# Fitting a minibinder to a helical face of an aldolase

A protein surface that mixes hydrocarbon with charged and polar groups poses an awkward problem: a binder has to cover the greasy parts without stripping water from polar atoms that then find no partner. This site, on 2-dehydro-3-deoxyphosphogluconate aldolase from Candidatus Marsarchaeota, presented such a mixture across its helices and loops.

Target sequence: MQKIIVPVITPFDTSGKVDTEKLKKHVSNLLEKGVDAIFLAGTTGLGPMLSFREKKEMLDALCGVTQKIIFQIGELNLENVLTLAKEAKDYSIIGVASYPPYYFPNLPERWVLSYYEKIYAAYEHPIYVYNYPLATGFNVTPSVLKQLGENVVKGIKNTMNDLAQSLEYKYLLPKLEVYTGSDTLIVSSFASALDGVVSGAGNYVPHLLVKIRELLKEHKTQDALKVQSLVTKLTQLSKKYGSLSANYVLTEELMGYDVGVPREPIFYLDEQQRFSLKSEIRELIRENELAQSALFR

Starting minibinder: DAKIEQMKSMLEFAKEFKKWLKENGNDDDDLSKEDKDDFLQVVKGGLAFLRGMLAAYTDEEEREEIRELMRQFEELRN

All structures and binding changes described here were computed, and none was measured at the bench. The binder had 78 residues, so higher residue numbers always belong to the target. Each trial was built on and compared with the template, meaning the best design up to that point.

## Phe13→His and Asp30→Arg

Phe13→His with Asp30→Arg ranked lower than the starting design. Phe13, in the binder's first helix, had rested against the target's Val187, Ser188, Ala191 and Thr221, and histidine lost Ser188. Position 30 only grazed Gln236 either way. A smaller, more polar ring probably suited this largely nonpolar patch less well, although the changes were not separated.

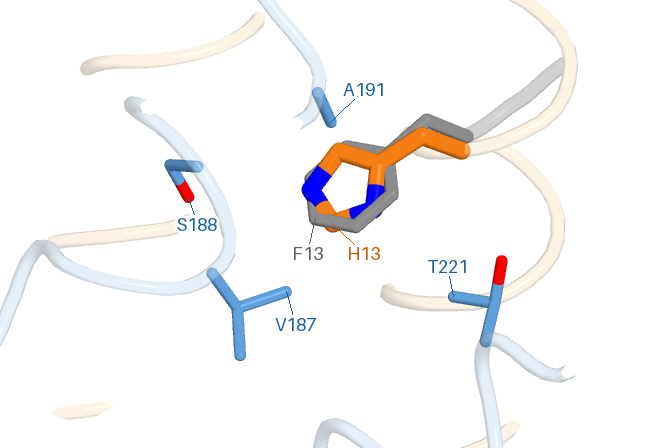
Phe13→His beside Val187, Ser188, Ala191 and Thr221, with the old side chain gray, the new one orange and target residues blue. Throughout, dashed lines are the polar contacts of just the one model drawn; the text follows the consensus of the predictions, so the two can differ.

## Gln41→Leu and Lys44→His

The design carrying Gln41→Leu and Lys44→His, both in the second helix, was predicted to bind more tightly. Gln41 had hydrogen-bonded to the target backbone at Asn161 and Leu163. Leucine gave up those bonds and packed against Asn161 and Leu185, while position 44 stayed marginal, brushing Ala164. Nonpolar contact with Leu185 may have outweighed the lost bonds, but the credit belongs to the pair. Both changes entered the template.

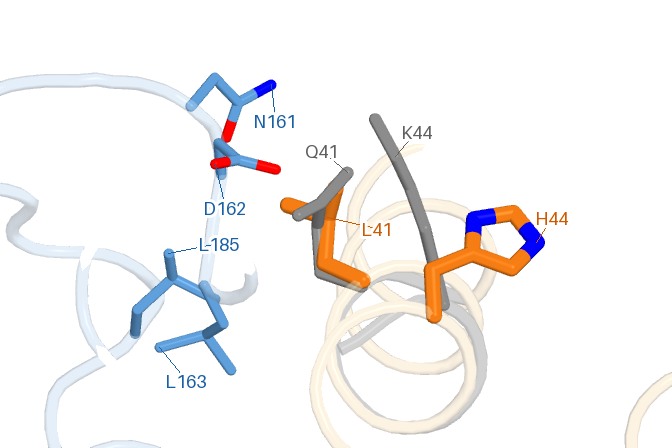
Gln41→Leu and Lys44→His with target Asn161, Asp162, Leu163 and Leu185.

## Met10→Ala and Leu41→Phe

Combining Met10→Ala with Leu41→Phe was computed to be strongly unfavorable. Met10 had reached from the first helix to the target's Leu167 and Ser192, whereas alanine made no lasting contact. Phe41 kept Asn161 but lost Leu185, as did the binder's Asp38. A gap at position 10, an ill-fitting ring at 41, or both could explain the drop.

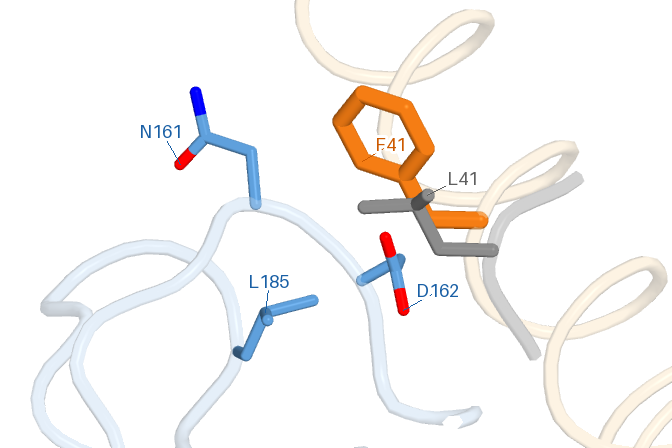
Leu41→Phe near target Asn161, Asp162 and Leu185.

## Glu16→Ile and Phe17→Val

With Glu16→Ile and Phe17→Val, the design was expected to be a much weaker binder. In the template's first helix, Glu16 lay against target Thr221 and hydrogen-bonded to Gln222, and Phe17 covered Leu225. The variant could not be placed reliably, so its contacts were unknown. Isoleucine cannot form side-chain hydrogen bonds, and both replacements branch at the beta carbon, which tends to be less comfortable in a helix.

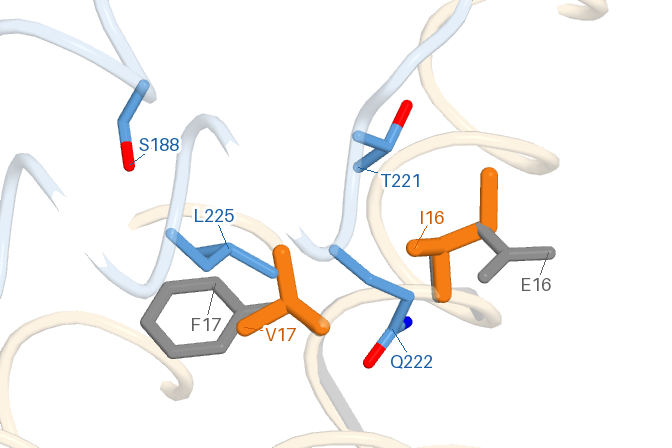
Glu16→Ile and Phe17→Val laid onto the template's pose, with target Thr221, Gln222 and Leu225.

## Phe13→Val and Glu16→Asp

Phe13→Val plus Glu16→Asp ranked far lower. Valine retained the target's Ala191 and Thr221 but missed Val187, Ser188 and Leu225, all touched by the template's ring. Asp16 hydrogen-bonded to Thr221 but kept only the backbone bond to Gln222. Shortening these side chains apparently cost more than a new contact between binder Ala56 and target Tyr171 could repay.

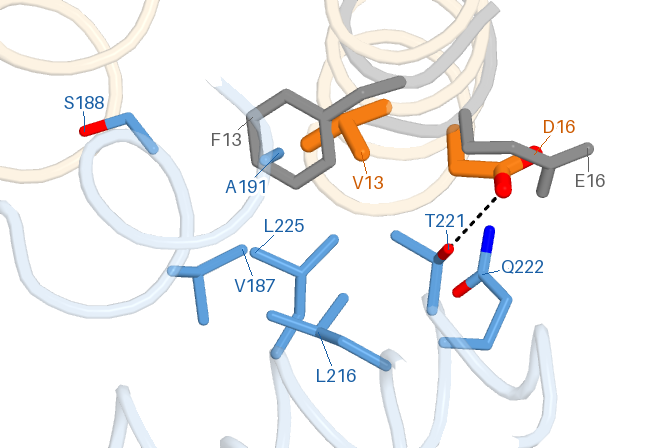
Phe13→Val and Glu16→Asp among target Val187, Ser188, Ala191, Thr221, Gln222 and Leu225.

## Leu31→Tyr and Phe49→Tyr

Leu31→Tyr and Phe49→Tyr together ranked about level with the template, which was retained. Position 31, early in the second helix, kept target Lys233 and traded Thr232 for Gln236. Tyr49 met Leu167 and Tyr171 just as phenylalanine had. Neither hydroxyl found a hydrogen bond across the interface, consistent with an even exchange.

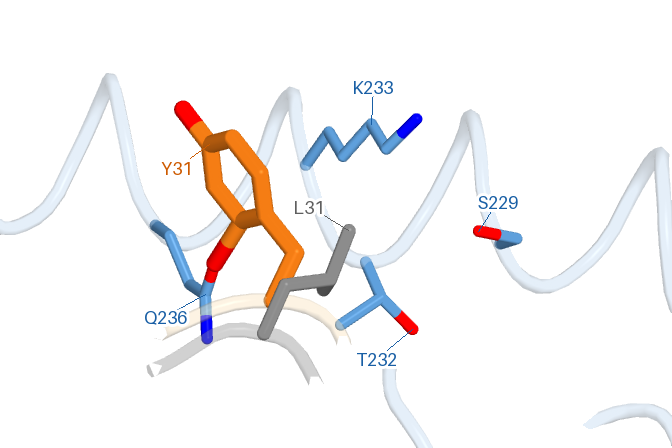
Leu31→Tyr beside target Ser229, Thr232, Lys233 and Gln236.

## Gln6→Arg and Leu41→Glu

The pairing of Gln6→Arg and Leu41→Glu underperformed in silico. Position 6 touched target Ala193 before and after. Glu41 recovered a hydrogen bond to the Leu163 backbone, but gave up leucine's packing and brought a negative charge close to Asp162. Repulsion and lost nonpolar contact were plausible causes, though a cost from arginine could not be excluded.

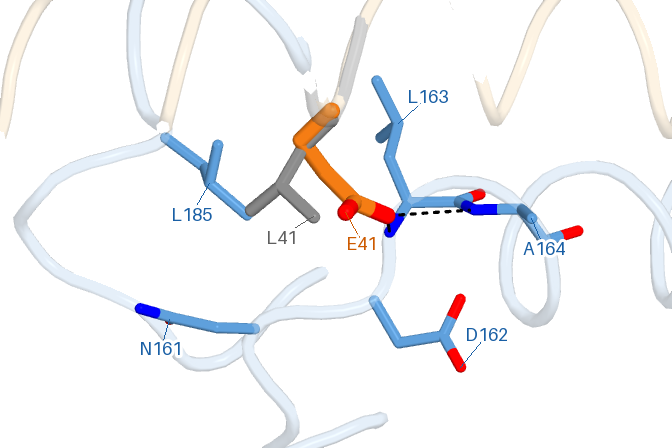
Leu41→Glu near target Asn161, Asp162, Leu163 and Leu185.

## Phe13→Val

On its own, Phe13→Val gave a design predicted to bind far more weakly. Contacts with target Val187, Ser188 and Leu225 again disappeared. Farther away, binder Leu41 left Leu185 and Ala56 met Tyr171, suggesting a shift in how the binder sat. This change was therefore enough for a large loss even with Glu16 intact.

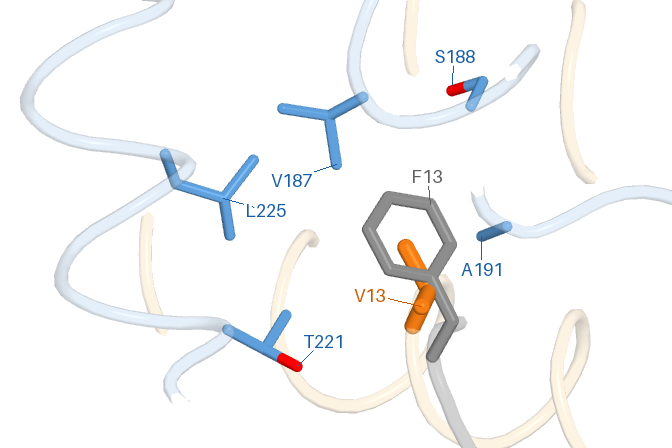
Phe13→Val with target Val187, Ser188, Ala191, Thr221 and Leu225.

## Phe13→Met and Gly45→Arg

Phe13→Met with Gly45→Arg underperformed badly in silico. No dependable binding pose emerged, leaving only the template to reason from. There, Gly45 in the second helix lay just within reach of target Leu163, Ala164 and Leu167. Arginine may have crowded that spot, and flexible methionine may have been a poor substitute for a flat ring.

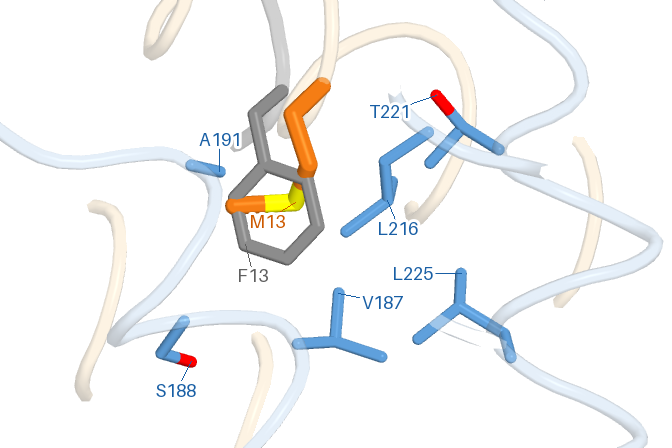
Phe13→Met with target Val187, Ser188, Ala191, Thr221 and Leu225.

## Phe13→Ile and Lys19→Tyr

A much lower ranking followed Phe13→Ile and Lys19→Tyr. Like valine, isoleucine reached only the target's Ala191 and Thr221, and binder Leu41 lost Leu185. Tyr19 packed against Gln222, which lysine had merely skimmed, but the pair still fell well short. Hydrophobicity alone seemed insufficient at position 13 without phenylalanine's size and shape.

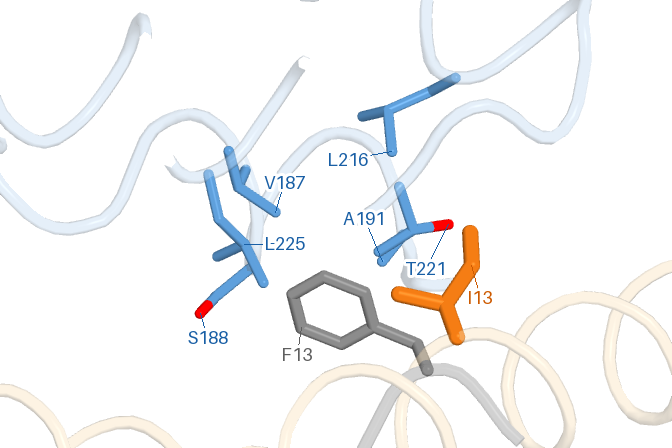
Phe13→Ile with target Val187, Ser188, Ala191, Thr221 and Leu225.

## Phe13→Val and Gly45→Ile

The variant with Phe13→Val and Gly45→Ile was expected to be a far weaker binder. Its placement was too uncertain for contacts to be read. Since Phe13→Val had already caused a large drop alone, this trial said little about isoleucine at position 45.

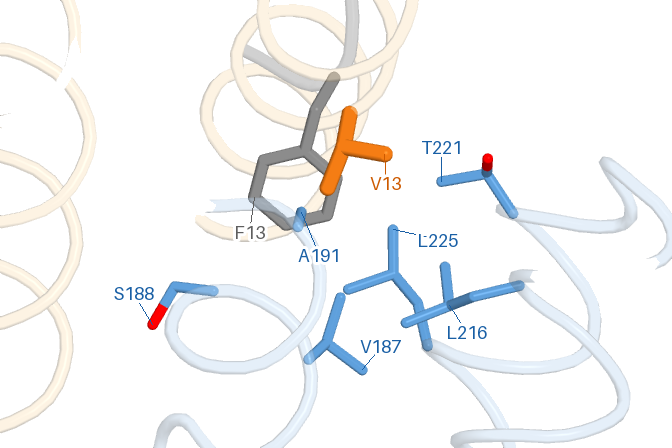
Phe13→Val amid target Val187, Ser188, Ala191, Leu216, Thr221 and Leu225.

## Asp38→Ala

Asp38→Ala was computed to be favorable and joined the template. This second-helix aspartate had hydrogen-bonded to target Thr184 and pressed against Leu185, and alanine scarcely reached either. However, binder Glu34 now packed against Gln236, and Asp35 hydrogen-bonded to Ser229. Removing a carboxylate from beside a leucine may have reduced the cost of shedding water and let the helix settle differently. A residue can make a hydrogen bond and still be worth replacing.

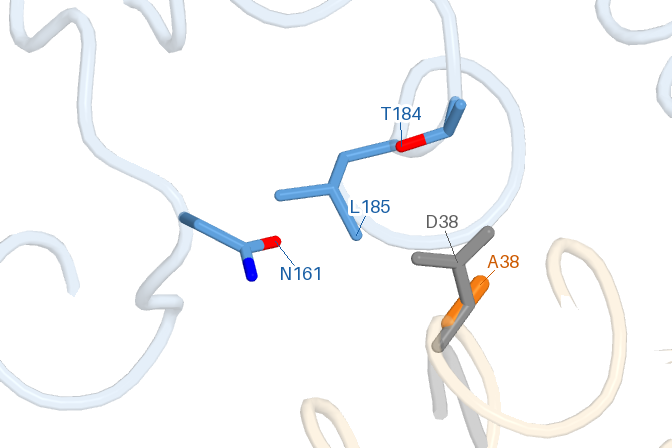
Asp38→Ala near target Asn161, Thr184 and Leu185.

## Gly45→Trp

Gly45→Trp ranked far below the new template. The indole packed against target Leu163 and Ala164, which glycine had hardly touched. Elsewhere, though, binder Met10 lost Leu167, Leu41 lost Leu185, and the backbone hydrogen bond between Gly52 and Tyr171 vanished. The ring probably acted as a wedge, making local contact while prying the surrounding surfaces apart.

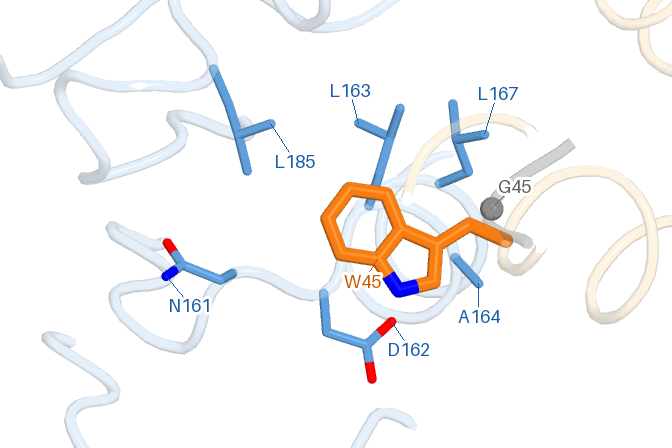
Gly45→Trp beside target Leu163, Ala164, Leu167 and Leu185.

## Phe49→Ile and Gly52→Leu

Phe49→Ile with Gly52→Leu outperformed the template in silico, and both were carried forward. Ile49 kept the target's Leu167 and Tyr171 and added Glu168. One helical turn along, Leu52 replaced glycine's backbone hydrogen bond to Tyr171 with packing against Glu168 and Tyr171. Binder Leu41 also gained contact with Asp162. Broader coverage of this target helix and leucine's greater helix propensity may both have helped, though neither change was tested alone.

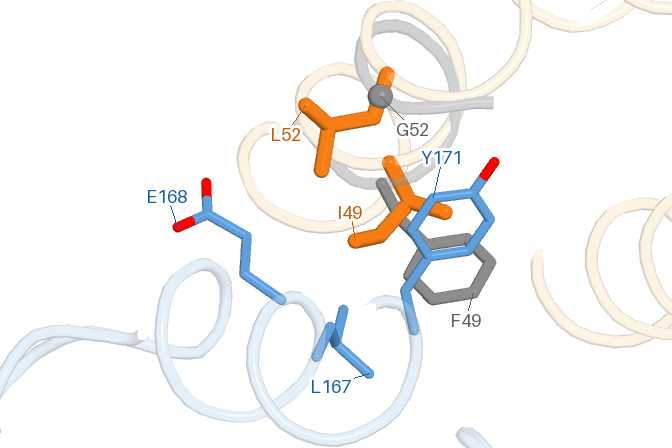
Phe49→Ile and Gly52→Leu with target Leu167, Glu168 and Tyr171.

## Leu31→Trp and Gly45→Tyr

Leu31→Trp combined with Gly45→Tyr was computed to be highly unfavorable. In the template, Leu31 no longer had a consistent target contact, and Gly45 just brushed Ala164 and Leu167. The variant had no trustworthy pose. Crowding at position 45 would fit the earlier tryptophan result, but Trp31 might also have contributed.

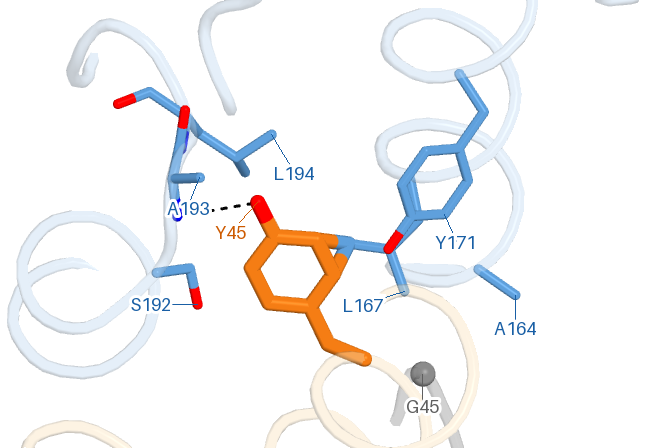
Gly45→Tyr with target Ala164, Leu167, Tyr171 and Ser192.

## The resulting design

The best design was the template left by the Phe49→Ile and Gly52→Leu trial, which also carried Asp38→Ala, Gln41→Leu and Lys44→His. It ranked far higher than the start, and its interface was predicted with confidence.

Final sequence: DAKIEQMKSMLEFAKEFKKWLKENGNDDDDLSKEDKDAFLLVVHGGLAILRLMLAAYTDEEEREEIRELMRQFEELRN

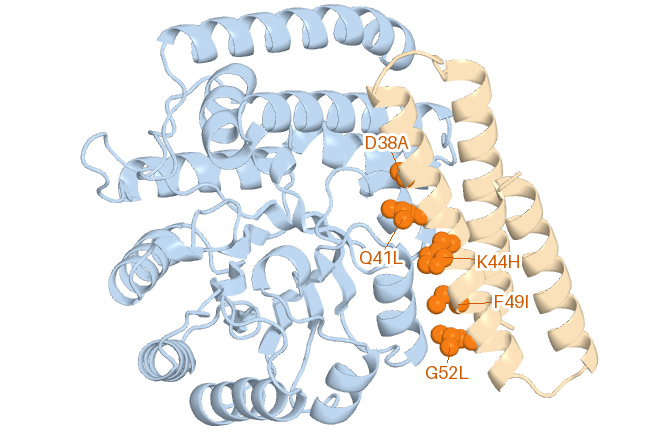
The whole final complex, with the target pale blue, the binder pale orange and side chains that differ from the start as orange spheres.

## What this target wants from a binder

On the binder's first helix, the predictions favored phenylalanine at position 13, spanning target Val187, Ser188, Ala191, Thr221 and Leu225. Every variant replacing it ranked lower, although only valine was tested alone. Around it, Met10 reached Leu167 and Ser192, Glu16 hydrogen-bonded to Gln222, and the aromatic Phe17 and Trp20 covered Leu225. Support for positions 10, 16 and 17 came from paired changes, and Trp20 was never varied.

On the second helix, the predictions favored alanine over aspartate at 38, leucine at 41 against target Leu185, and aliphatic side chains at 49 and 52 against Glu168 and Tyr171. The binder's polar Glu34 and Asp35 met Gln236 and Ser229, and position 45 fared best as glycine.

The predictions argued against shrinking the first helix's main contact residues, placing a carboxylate beside the target's Asp162 or Leu185, and adding bulk at binder position 45, where a local gain in packing came with losses across the interface.